# Editing an antibody Fv against KhpA

The target is KhpA, an RNA-binding protein from Acidobacteriota; the sequence used may be one domain of it. The site spans a face of β-strands, together with neighbouring helices and loops.

Target sequence: MNFEAFVTDVLTPVLDHPEALRVEVKGEGRKMDVLIFAEPKDRGRIIGKGGRMISSLRTLAKAAGEKAGLNVSLELYDGDEPRER

Starting antibody Fv: VH: EVQLQESGPSLVKPSQTLSLTCSVTGDSITSNRLSWIRKFPGNKLEYMGYIWSERYTYYHPSLKSRISITRDTSKNQYYLQLNSVTTEDTATYYCASLDGEVWGAGTTVTVSS VL: DIVLTQSPATLSVTPGDSVSLSCRASQSVGEVLHWYQQKSHESPRLLIKYASQRLSGIPSRFSGSGSGTDFTLSINSVETEDFGMYFCQQTLQGPRTFGGGTKLEIK

Folding the sequences together gives this model.
């Protein structure tokens, strides 16, 4: 599964600022990290009521990863500015 | 079951660097996400920062000039380095998972001459 | 920074009483507000995430409610093991911040 495309397709319709959406995917062996960056005021929309939206995204990503033999972690970045390498 | 444990000196002199280690047992570093939090005398908690991966770290703005959070995945360890400490850095230091579900026991560090 | 103000600072009760602890944010955090318990000589323990989602293993006497700026942690029929500090935390926007805490103590 292309997790960048998947997250982008799911979130674009629900964000006020989809143009600020960025998804970074990094793999190390069997581990895959999916990190979501969005406009700060859109973070609540990604999390959803009671955390249900972000929890559902994590569950779907984990299930898809397990089928491919991967341990997938999906999270939303909550800092002001990502640090460059 | 994941367990976290902090280690390092209990006493550091002003102007020195405070260096702490968080050791992870019971599981590998599967989330690549670990936080450092400290509790001052008087029960005030401060979220110092976290590491997401070697490319992404977040630091509290007031600490940004003197803090470093790093990891070594081969050793299942995370590190906190705080430069130029003062007595106001006296606190109990915790490492915790980013989601806050797992915490270390904490280590008390006193900054004194 | 988003400031979280907890009240009361201290709440003295008898086991069996029901209590409510308040957390007020300086600006809206939606539902991205979490509750921790910290007993003497222990590390914090997450009780409630996202305002109302109780973690597995947390007794049902704990419940959370609220959104925006006003949040409540409720403990129905306080038990002796519940005495200690309670902190709210927001993680919507960095820096992540904690409230000043409410001490729940035996009367």
């Amino acid at each position: 599964m292309n997790f960048e495309a998947f997250v982008t397709d799911v979130l674009t319709p629900v964000l006020d600022h989809p143009e600020a959406l960025r998804v970074e995917v990094k793999g190390e062996g069997r581990k895959m990290d999916v990190l979501i960056f969005a406009e700060p005021k859109d973070r609540g929309r990604i999390i959803g009521k009671g955390g249900r939206m972000i929890s559902s995204l994590r569950t779907l990503a984990k299930a898809a990863g397990e089928k491919a033999g991967l341990n997938v972690s999906l999270e939303l970045y909550d800092g002001d500015e990502p640090r460059e390498r | 079951e994941v367990q976290l444990q902090e280690s390092g000196p209990s006493l550091v002199k002003p102007s020195q660097t405070l260096s702490l280690t968080c050791s992870v047992t019971g599981d590998s570093i599967t989330s690549n996400r670990l936080s450092w939090i400290r509790k001052f005398p008087g029960n005030k908690l401060e979220y110092m920062g976290y590491i997401w991966s070697e490319r992404y770290t977040y630091y509290h703005p007031s600490l940004k000039s003197r803090i470093s959070i790093t990891r070594d995945t081969s050793k299942n360890q995370y590190y906190l380095q705080l430069n130029s400490v003062t007595t106001e850095d006296t606190a109990t230091y915790y490492c915790a998972s980013l989601d806050g579900e797992v915490w270390g026991a904490g280590t008390t560090v006193t900054v004194s001459s | 920074d988003i400031v979280l103000t907890q009240s009361p600072a201290t709440l003295s009760v008898t086991p069996g009483d029901s209590v409510s602890l308040s957390c007020r944010a300086s600006q809206s955090v939606g539902e991205v507000l979490h509750w921790y318990q910290q007993k003497s000589h222990e590390s914090p323990r997450l009780l409630i995430k996202y305002a109302s989602q109780r973690l597995s293993g947390i007794p049902s006497r704990f419940s959370g409610s609220g959104s925006g700026t006003d949040f409540t942690l409720s403990i129905n029929s306080v038990e002796t093991e519940d005495f200690g500090m309670y902190f709210c935390q927001q993680t919507l926007q960095g820096p992540r911040t904690f409230g000043g805490g409410t001490k729940l103590e035996i009367k």

Residues are numbered sequentially along each chain, not by an antibody numbering scheme. All structures and binding effects here are computed, not measured.

At the start, the heavy chain meets the strands and the loop around target Asp78, mainly through CDR-H2. The light chain reaches target Arg43, Ile47 and Asp78.

## Candidate 1

The edits are heavy-chain Ile29→Thr/Ser53→Arg/Tyr56→Ile and light-chain Tyr50→His. Ile29 has no steady contact, and Ser53 grazes target Lys26. Tyr56 hydrogen-bonds to target Glu24 and lies against Leu35, Phe37 and Pro82, while Tyr50 covers target Ile47, Gly50 and Gly51.

The predicted call: much worse. No reliable binding arrangement emerges. Losing both well-packed tyrosines is a plausible cause, though no edit is tested alone.

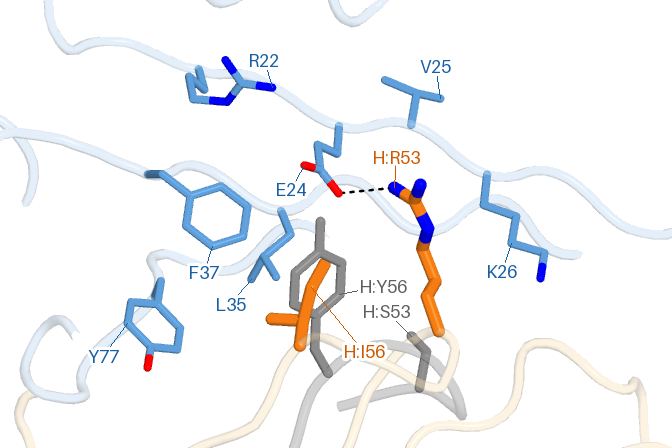
Heavy-chain Tyr56→Ile/Ser53→Arg near target Glu24, Lys26, Leu35 and Phe37, with old side chains gray, new ones orange and target residues blue. Dashes in these pictures mark polar contacts in a single prediction; the text goes by what most predictions agree on, which may be fewer bonds.

## Candidate 2

This candidate combines heavy-chain Ile29→Asp/Asn32→Tyr/Thr57→Glu with light-chain Leu92→Asn. Ile29 and Asn32 lack steady contacts, and Thr57 hydrogen-bonds to target Arg83. Leu92 rests on target Arg43 and bonds to it through the backbone.

The combination compromises predicted affinity. Asp29 bonds to target Asn71, Tyr32 reaches target Glu28, Lys31 and Asp33, and Glu57 forms salt bridges with target Arg83 and Arg85. Asn92 keeps the backbone bond but loses the packing. These contacts do not clearly explain the loss.

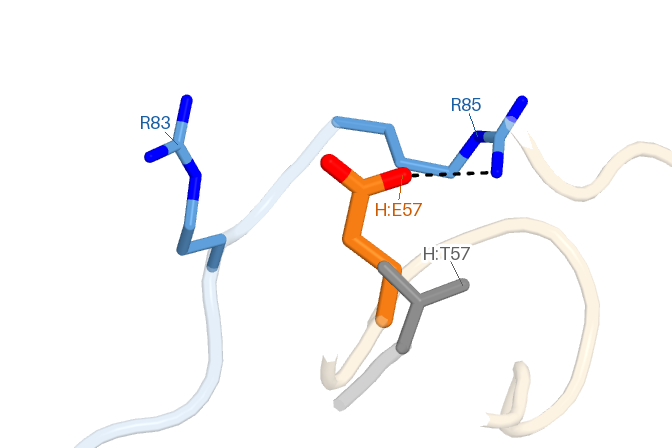
Heavy-chain Thr57→Glu beside target Arg83 and Arg85.

## Candidate 3

The edits are heavy-chain Ser31→Asn/Trp52→Leu/Glu54→Ser and light-chain Gln53→Val. Ser31 brushes target Asp33, and Gln53 brushes target Gly50. Trp52 lies on target Leu35 and Glu75. Glu54 pairs with target Lys26 but sits near the like-charged Glu28.

Introduced into the running best, they produce a large predicted gain in binding, and all are carried forward. The Fv shifts on the target. Leu52 retains the tryptophan's partners and Ser54 settles against target Asp33, while Asn31 and Val53 touch little. Removing a negative charge from this acidic neighbourhood may help.

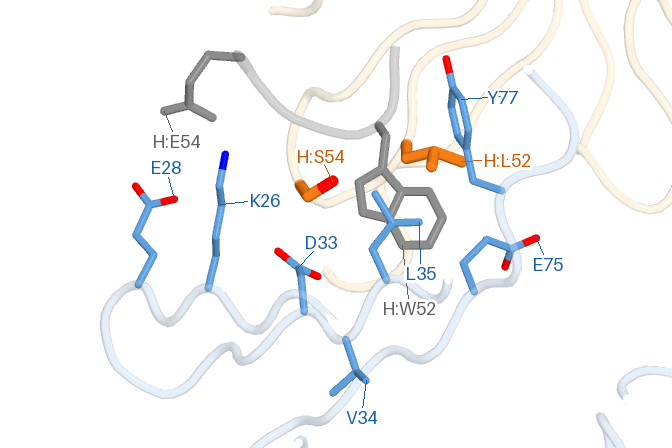
Heavy-chain Trp52→Leu/Glu54→Ser near target Lys26, Glu28, Asp33, Leu35 and Glu75.

## Candidate 4

Heavy-chain Ser54→Glu restores the starting residue where serine sits against target Asp33.

The likely effect is that binding gets weaker. Glu54 leaves Asp33 and makes a backbone hydrogen bond to target Arg85. This isolated reversal suggests that Ser54 supplies part of the preceding gain, probably because target Glu28 and Asp33 repel a carboxylate.

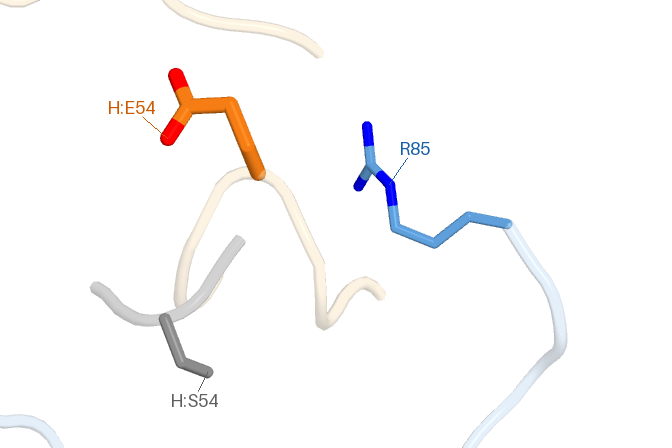
Heavy-chain Ser54→Glu near target Arg85, with the old binder laid onto the new pose.

## Candidate 5

The edits are heavy-chain Thr30→Ser/Tyr50→Ile. Thr30 has no steady partner, while Tyr50 packs against target Tyr77 and Asp78 and hydrogen-bonds to the latter.

The computed call: worse. Neither new residue holds a contact. Isoleucine lacks tyrosine's reach and hydroxyl, which probably accounts for the loss.

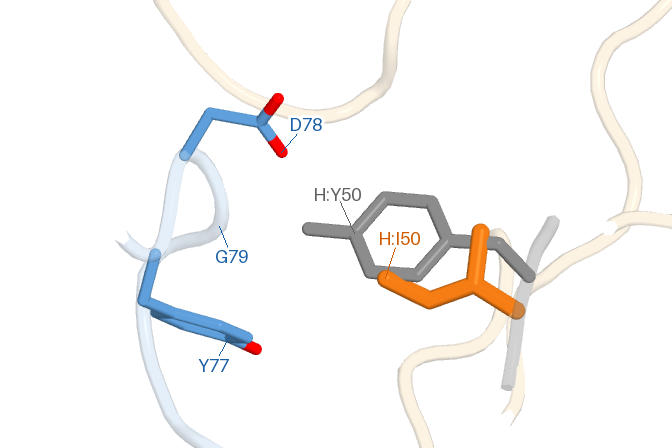
Heavy-chain Tyr50→Ile near target Tyr77, Asp78 and Gly79.

## Candidate 6

Heavy-chain Ser54→Ala/Tyr56→Asp accompanies light-chain Tyr50→Asn/Val53→Ala. Ser54 touches target Asp33, and Tyr56 contacts target Glu24, Lys26, Leu35 and Pro82. Tyr50 covers target Ile47, Gly50 and Gly51, with Val53 at the edge of Gly50.

These edits severely compromise predicted affinity, leaving no dependable model of the complex. The same tyrosines are removed as in candidate 1, again suggesting that one or both matter.

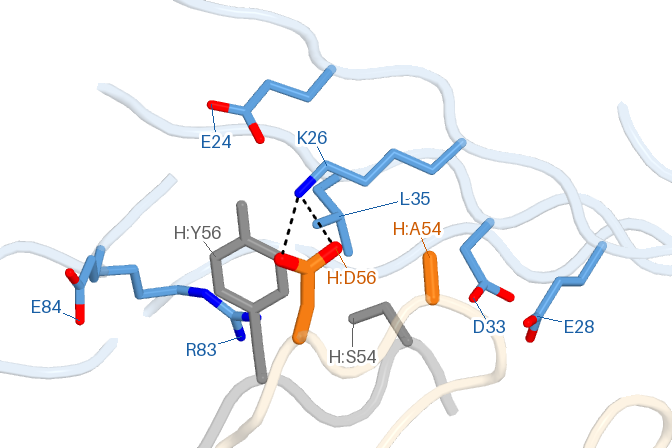
Heavy-chain Tyr56→Asp/Ser54→Ala near target Glu24, Lys26, Asp33 and Leu35.

## Candidate 7

Heavy-chain Ser53→Phe replaces a serine that hydrogen-bonds to target Asp33.

Introduced into the running best, it produces a predicted gain in binding and is kept. Phe53 bonds to Asp33 through its backbone and lays its ring against target Lys31, Asn71, Val72 and Ser73. It probably fills space that serine leaves open.

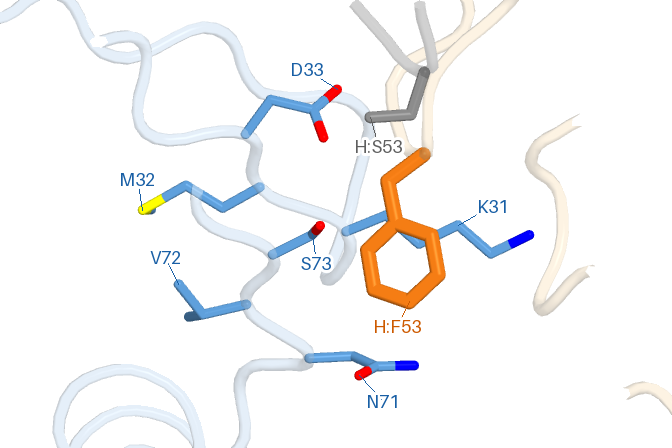
Heavy-chain Ser53→Phe among target Lys31, Asp33, Asn71, Val72 and Ser73.

## Candidate 8

The edits are heavy-chain Leu34→Trp/Phe53→Gln. Leu34 has no steady target contact, and Phe53 holds the contacts just described.

The likely effect is that binding gets stronger, and both edits are carried forward. Gln53 keeps the packing with target Lys31 and the backbone bond to Asp33. Heavy-chain Thr30 and Asn31 now hydrogen-bond to target Lys31. Trp34 makes no steady contact but might reposition CDR-H1; the two edits' contributions cannot be separated.

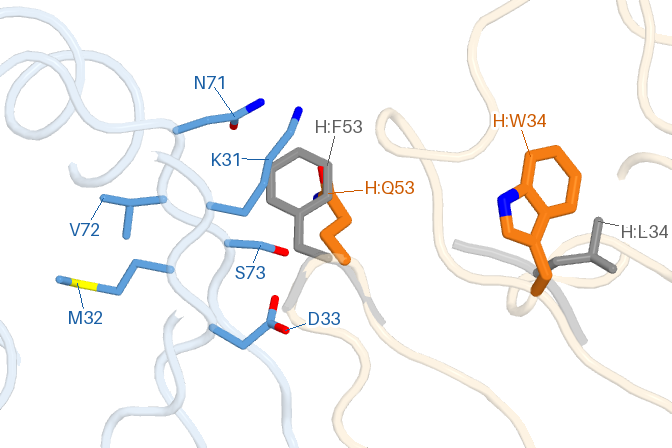
Heavy-chain Phe53→Gln/Leu34→Trp, with target Lys31, Asp33, Asn71 and Ser73.

## Candidate 9

The edits are heavy-chain Ser54→His/Tyr58→Ile. Ser54 now nestles against target Lys26 and Gly27 and hydrogen-bonds to Asp33. Tyr58 spans target Tyr77, Asp78 and Gly79.

The modelled call: much worse. His54 keeps the Asp33 bonds but trades Lys26 and Gly27 for target Lys31 and Met32. Ile58 reaches only Tyr77, and heavy-chain Tyr50 loses part of its hold on Asp78. Both patches appear disturbed.

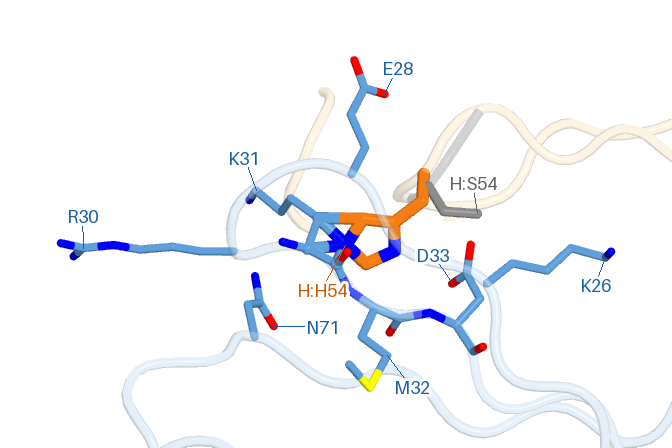
Heavy-chain Ser54→His near target Lys26, Lys31, Met32 and Asp33.

## Candidate 10

Heavy-chain Tyr58→Ile now comes alone, replacing the ring across target Tyr77, Asp78 and Gly79.

The edit compromises predicted affinity. Again only the Tyr77 contact survives, and heavy-chain Tyr50 loosens from Asp78, so the ring probably supports its neighbour. The loss is smaller than in candidate 9, implying that His54 carries its own cost there, perhaps through bulk.

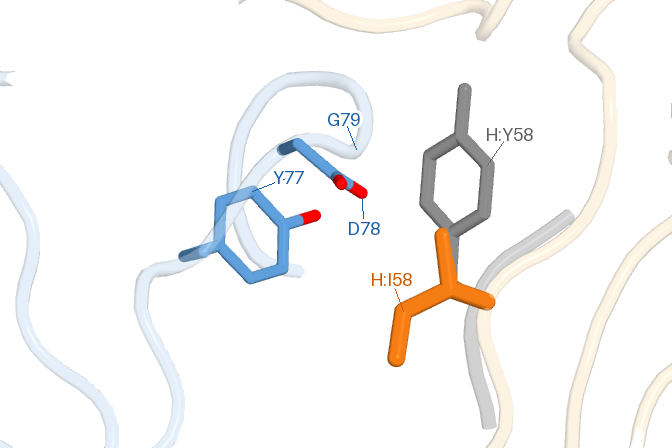
Heavy-chain Tyr58→Ile beside target Tyr77, Asp78 and Gly79.

## Candidate 11

Heavy-chain Tyr50→Phe joins light-chain Thr91→Ile. Tyr50 hydrogen-bonds to both the backbone and side chain of target Asp78, while Thr91 only skims target Arg43 and Asp78.

Introduced into the running best, the pair produces a predicted loss in binding. Phe50 packs against target Tyr77 and Asp78 without hydrogen bonds, and Ile91 has no steady contact. The missing hydroxyl is the likeliest explanation.

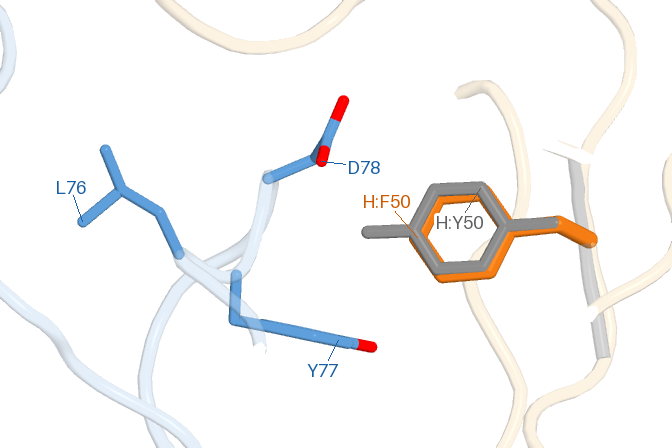
Heavy-chain Tyr50→Phe near target Leu76, Tyr77 and Asp78.

## Candidate 12

The edits are heavy-chain Asn31→Gly/Tyr50→Asn. Asn31 hydrogen-bonds to target Lys31, and Tyr50 to target Asp78.

The likely effect is that binding gets weaker. Gly31 loses its partner, and Asn50 hardly reaches Asp78. Polarity without length seems insufficient at position 50, though the lost Lys31 bond may also contribute.

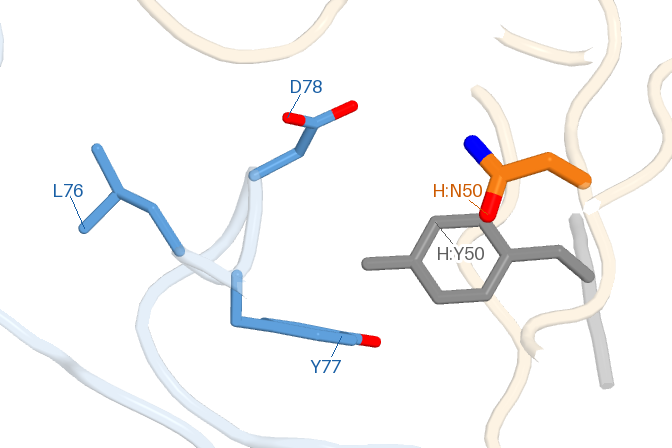
Heavy-chain Tyr50→Asn near target Leu76, Tyr77 and Asp78.

## Candidate 13

Heavy-chain Tyr50→Phe is paired with light-chain Arg96→Val. Both old residues engage target Asp78, the tyrosine by hydrogen bonds and the arginine by a salt bridge.

The predicted call: much worse. Phe50 touches only target Tyr77, and Val96 has no steady contact. The loss exceeds that of candidate 11, which also carries Phe50, suggesting that Asp78 needs its positive partner.

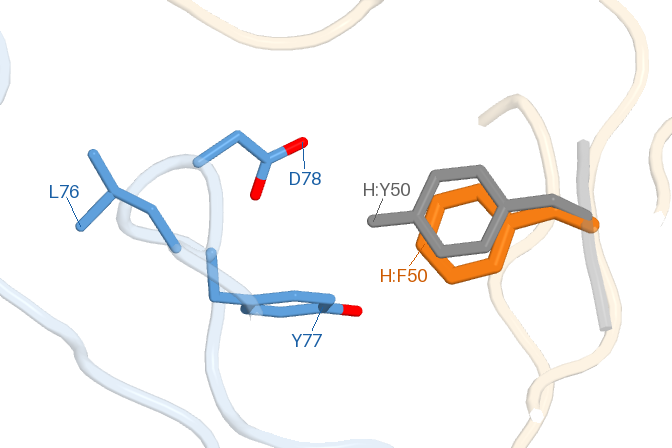
Heavy-chain Tyr50→Phe, with target Leu76, Tyr77 and Asp78.

## Candidate 14

The edits are heavy-chain Arg33→Lys/Tyr56→Leu. Arg33 packs and forms a salt bridge with target Glu75, close to the like-charged Arg58. Tyr56 lies against target Lys26, Leu35, Tyr77 and Pro82.

The pair compromises predicted affinity. Lys33 keeps the salt bridge and bonds to target Ser73 and Leu74, but no longer packs against Glu75. Leu56 retains only Leu35 and Tyr77. Reduced packing at either position could be responsible.

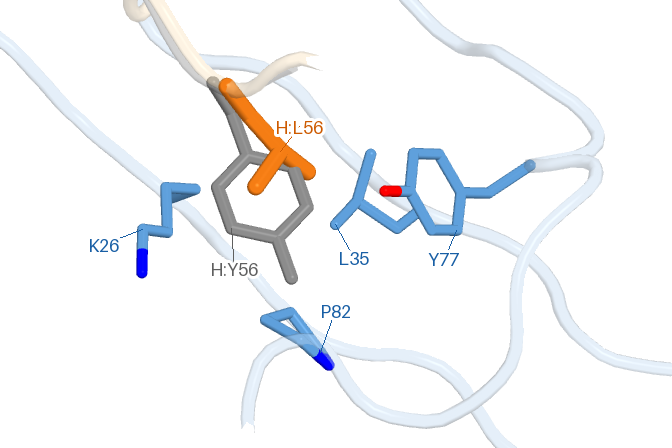
Heavy-chain Tyr56→Leu among target Lys26, Leu35, Tyr77 and Pro82.

## Candidate 15

Heavy-chain Tyr58→Arg replaces the ring covering target Tyr77, Asp78 and Gly79.

Introduced into the running best, it produces a large predicted loss in binding. The new arginine contacts Tyr77 and forms a salt bridge with Asp78, but heavy-chain Tyr50 loses its bonds and packing there. The added charge appears to displace a better arrangement.

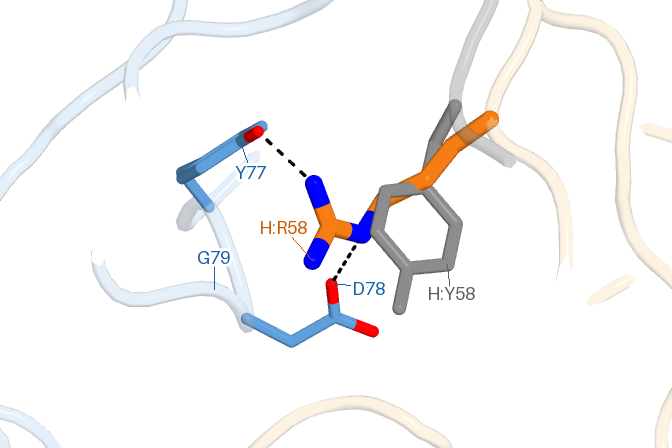
Heavy-chain Tyr58→Arg beside target Tyr77, Asp78 and Gly79.

## Candidate 16

The edits are heavy-chain Tyr50→Leu/Leu52→Glu. Tyr50 bonds to target Asp78, and Leu52 sits against target Asp33 and Glu75.

The likely effect is that binding gets much weaker. Leu50 touches Asp78 without hydrogen bonding, Glu52 makes only glancing contacts, and bonds to target Lys31 and Asp33 disappear nearby. A carboxylate between acidic residues probably compounds the loss of the tyrosine.

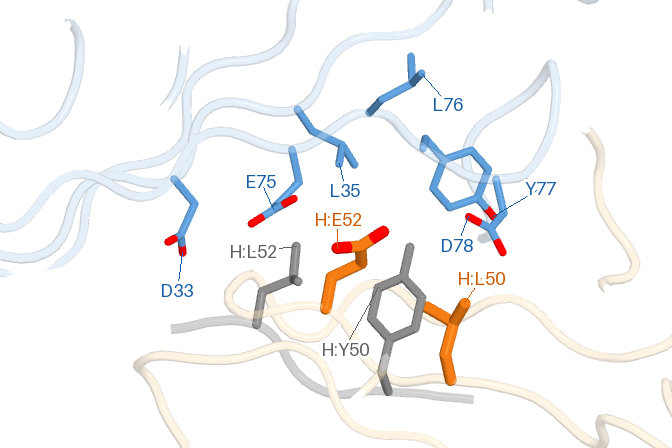
Heavy-chain Leu52→Glu/Tyr50→Leu near target Asp33, Leu35, Glu75 and Asp78.

## Candidate 17

Heavy-chain Leu52→Lys/Arg55→His/Tyr56→Val comes with light-chain Thr91→Arg. Leu52 touches target Asp33 and Glu75, and Arg55 forms a salt bridge with target Glu28. Tyr56 covers target Lys26, Leu35, Tyr77 and Pro82, while Thr91 skims target Arg43 and Asp78.

The computed call: much worse. No trustworthy complex is modelled. Losing the ring and the salt bridge may both matter, but no single edit can be blamed.

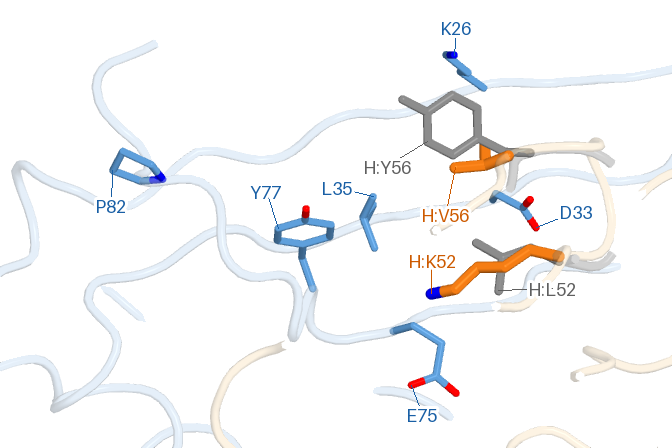
Heavy-chain Tyr56→Val/Leu52→Lys near target Lys26, Asp33, Leu35, Glu75 and Tyr77.

## The overall best design

Candidate 8 is the overall best, with a confidently modelled interface and far better predicted binding than the start. It carries heavy-chain Ser31→Asn/Leu34→Trp/Trp52→Leu/Ser53→Gln/Glu54→Ser and light-chain Gln53→Val.

Final sequence: VH: EVQLQESGPSLVKPSQTLSLTCSVTGDSITNNRWSWIRKFPGNKLEYMGYILQSRYTYYHPSLKSRISITRDTSKNQYYLQLNSVTTEDTATYYCASLDGEVWGAGTTVTVSS VL: DIVLTQSPATLSVTPGDSVSLSCRASQSVGEVLHWYQQKSHESPRLLIKYASVRLSGIPSRFSGSGSGTDFTLSINSVETEDFGMYFCQQTLQGPRTFGGGTKLEIK

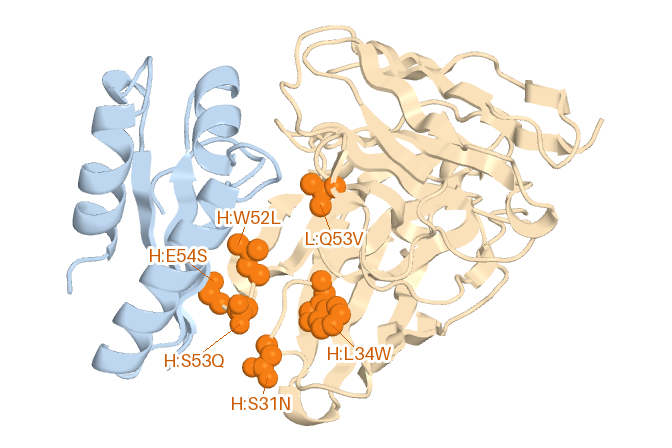
The whole final complex, with the target pale blue, the binder pale orange and side chains that differ from the start as orange spheres.

## What this target wants

Around target Asp78, the predictions favor heavy-chain Tyr50 for hydrogen bonds, heavy-chain Tyr58 for flat packing and light-chain Arg96 for a salt bridge.

On the strand face, they favor a small, neutral serine at heavy-chain 54, with leucine at 52. Heavy-chain 53 suits a side chain long enough to reach target Lys31, such as phenylalanine or, alongside Trp34, glutamine. Heavy-chain Asn31 also bonds to that lysine, while heavy-chain Arg33 and Arg55 pair with target Glu75 and Glu28.

Heavy-chain Tyr56 and light-chain Tyr50 provide broad packing and appear worth keeping, although neither is edited alone.

The predictions disfavor shrinking the interface tyrosines, placing acid at heavy-chain 54 and probably 52, and adding a salt bridge that disrupts the existing hold on target Asp78.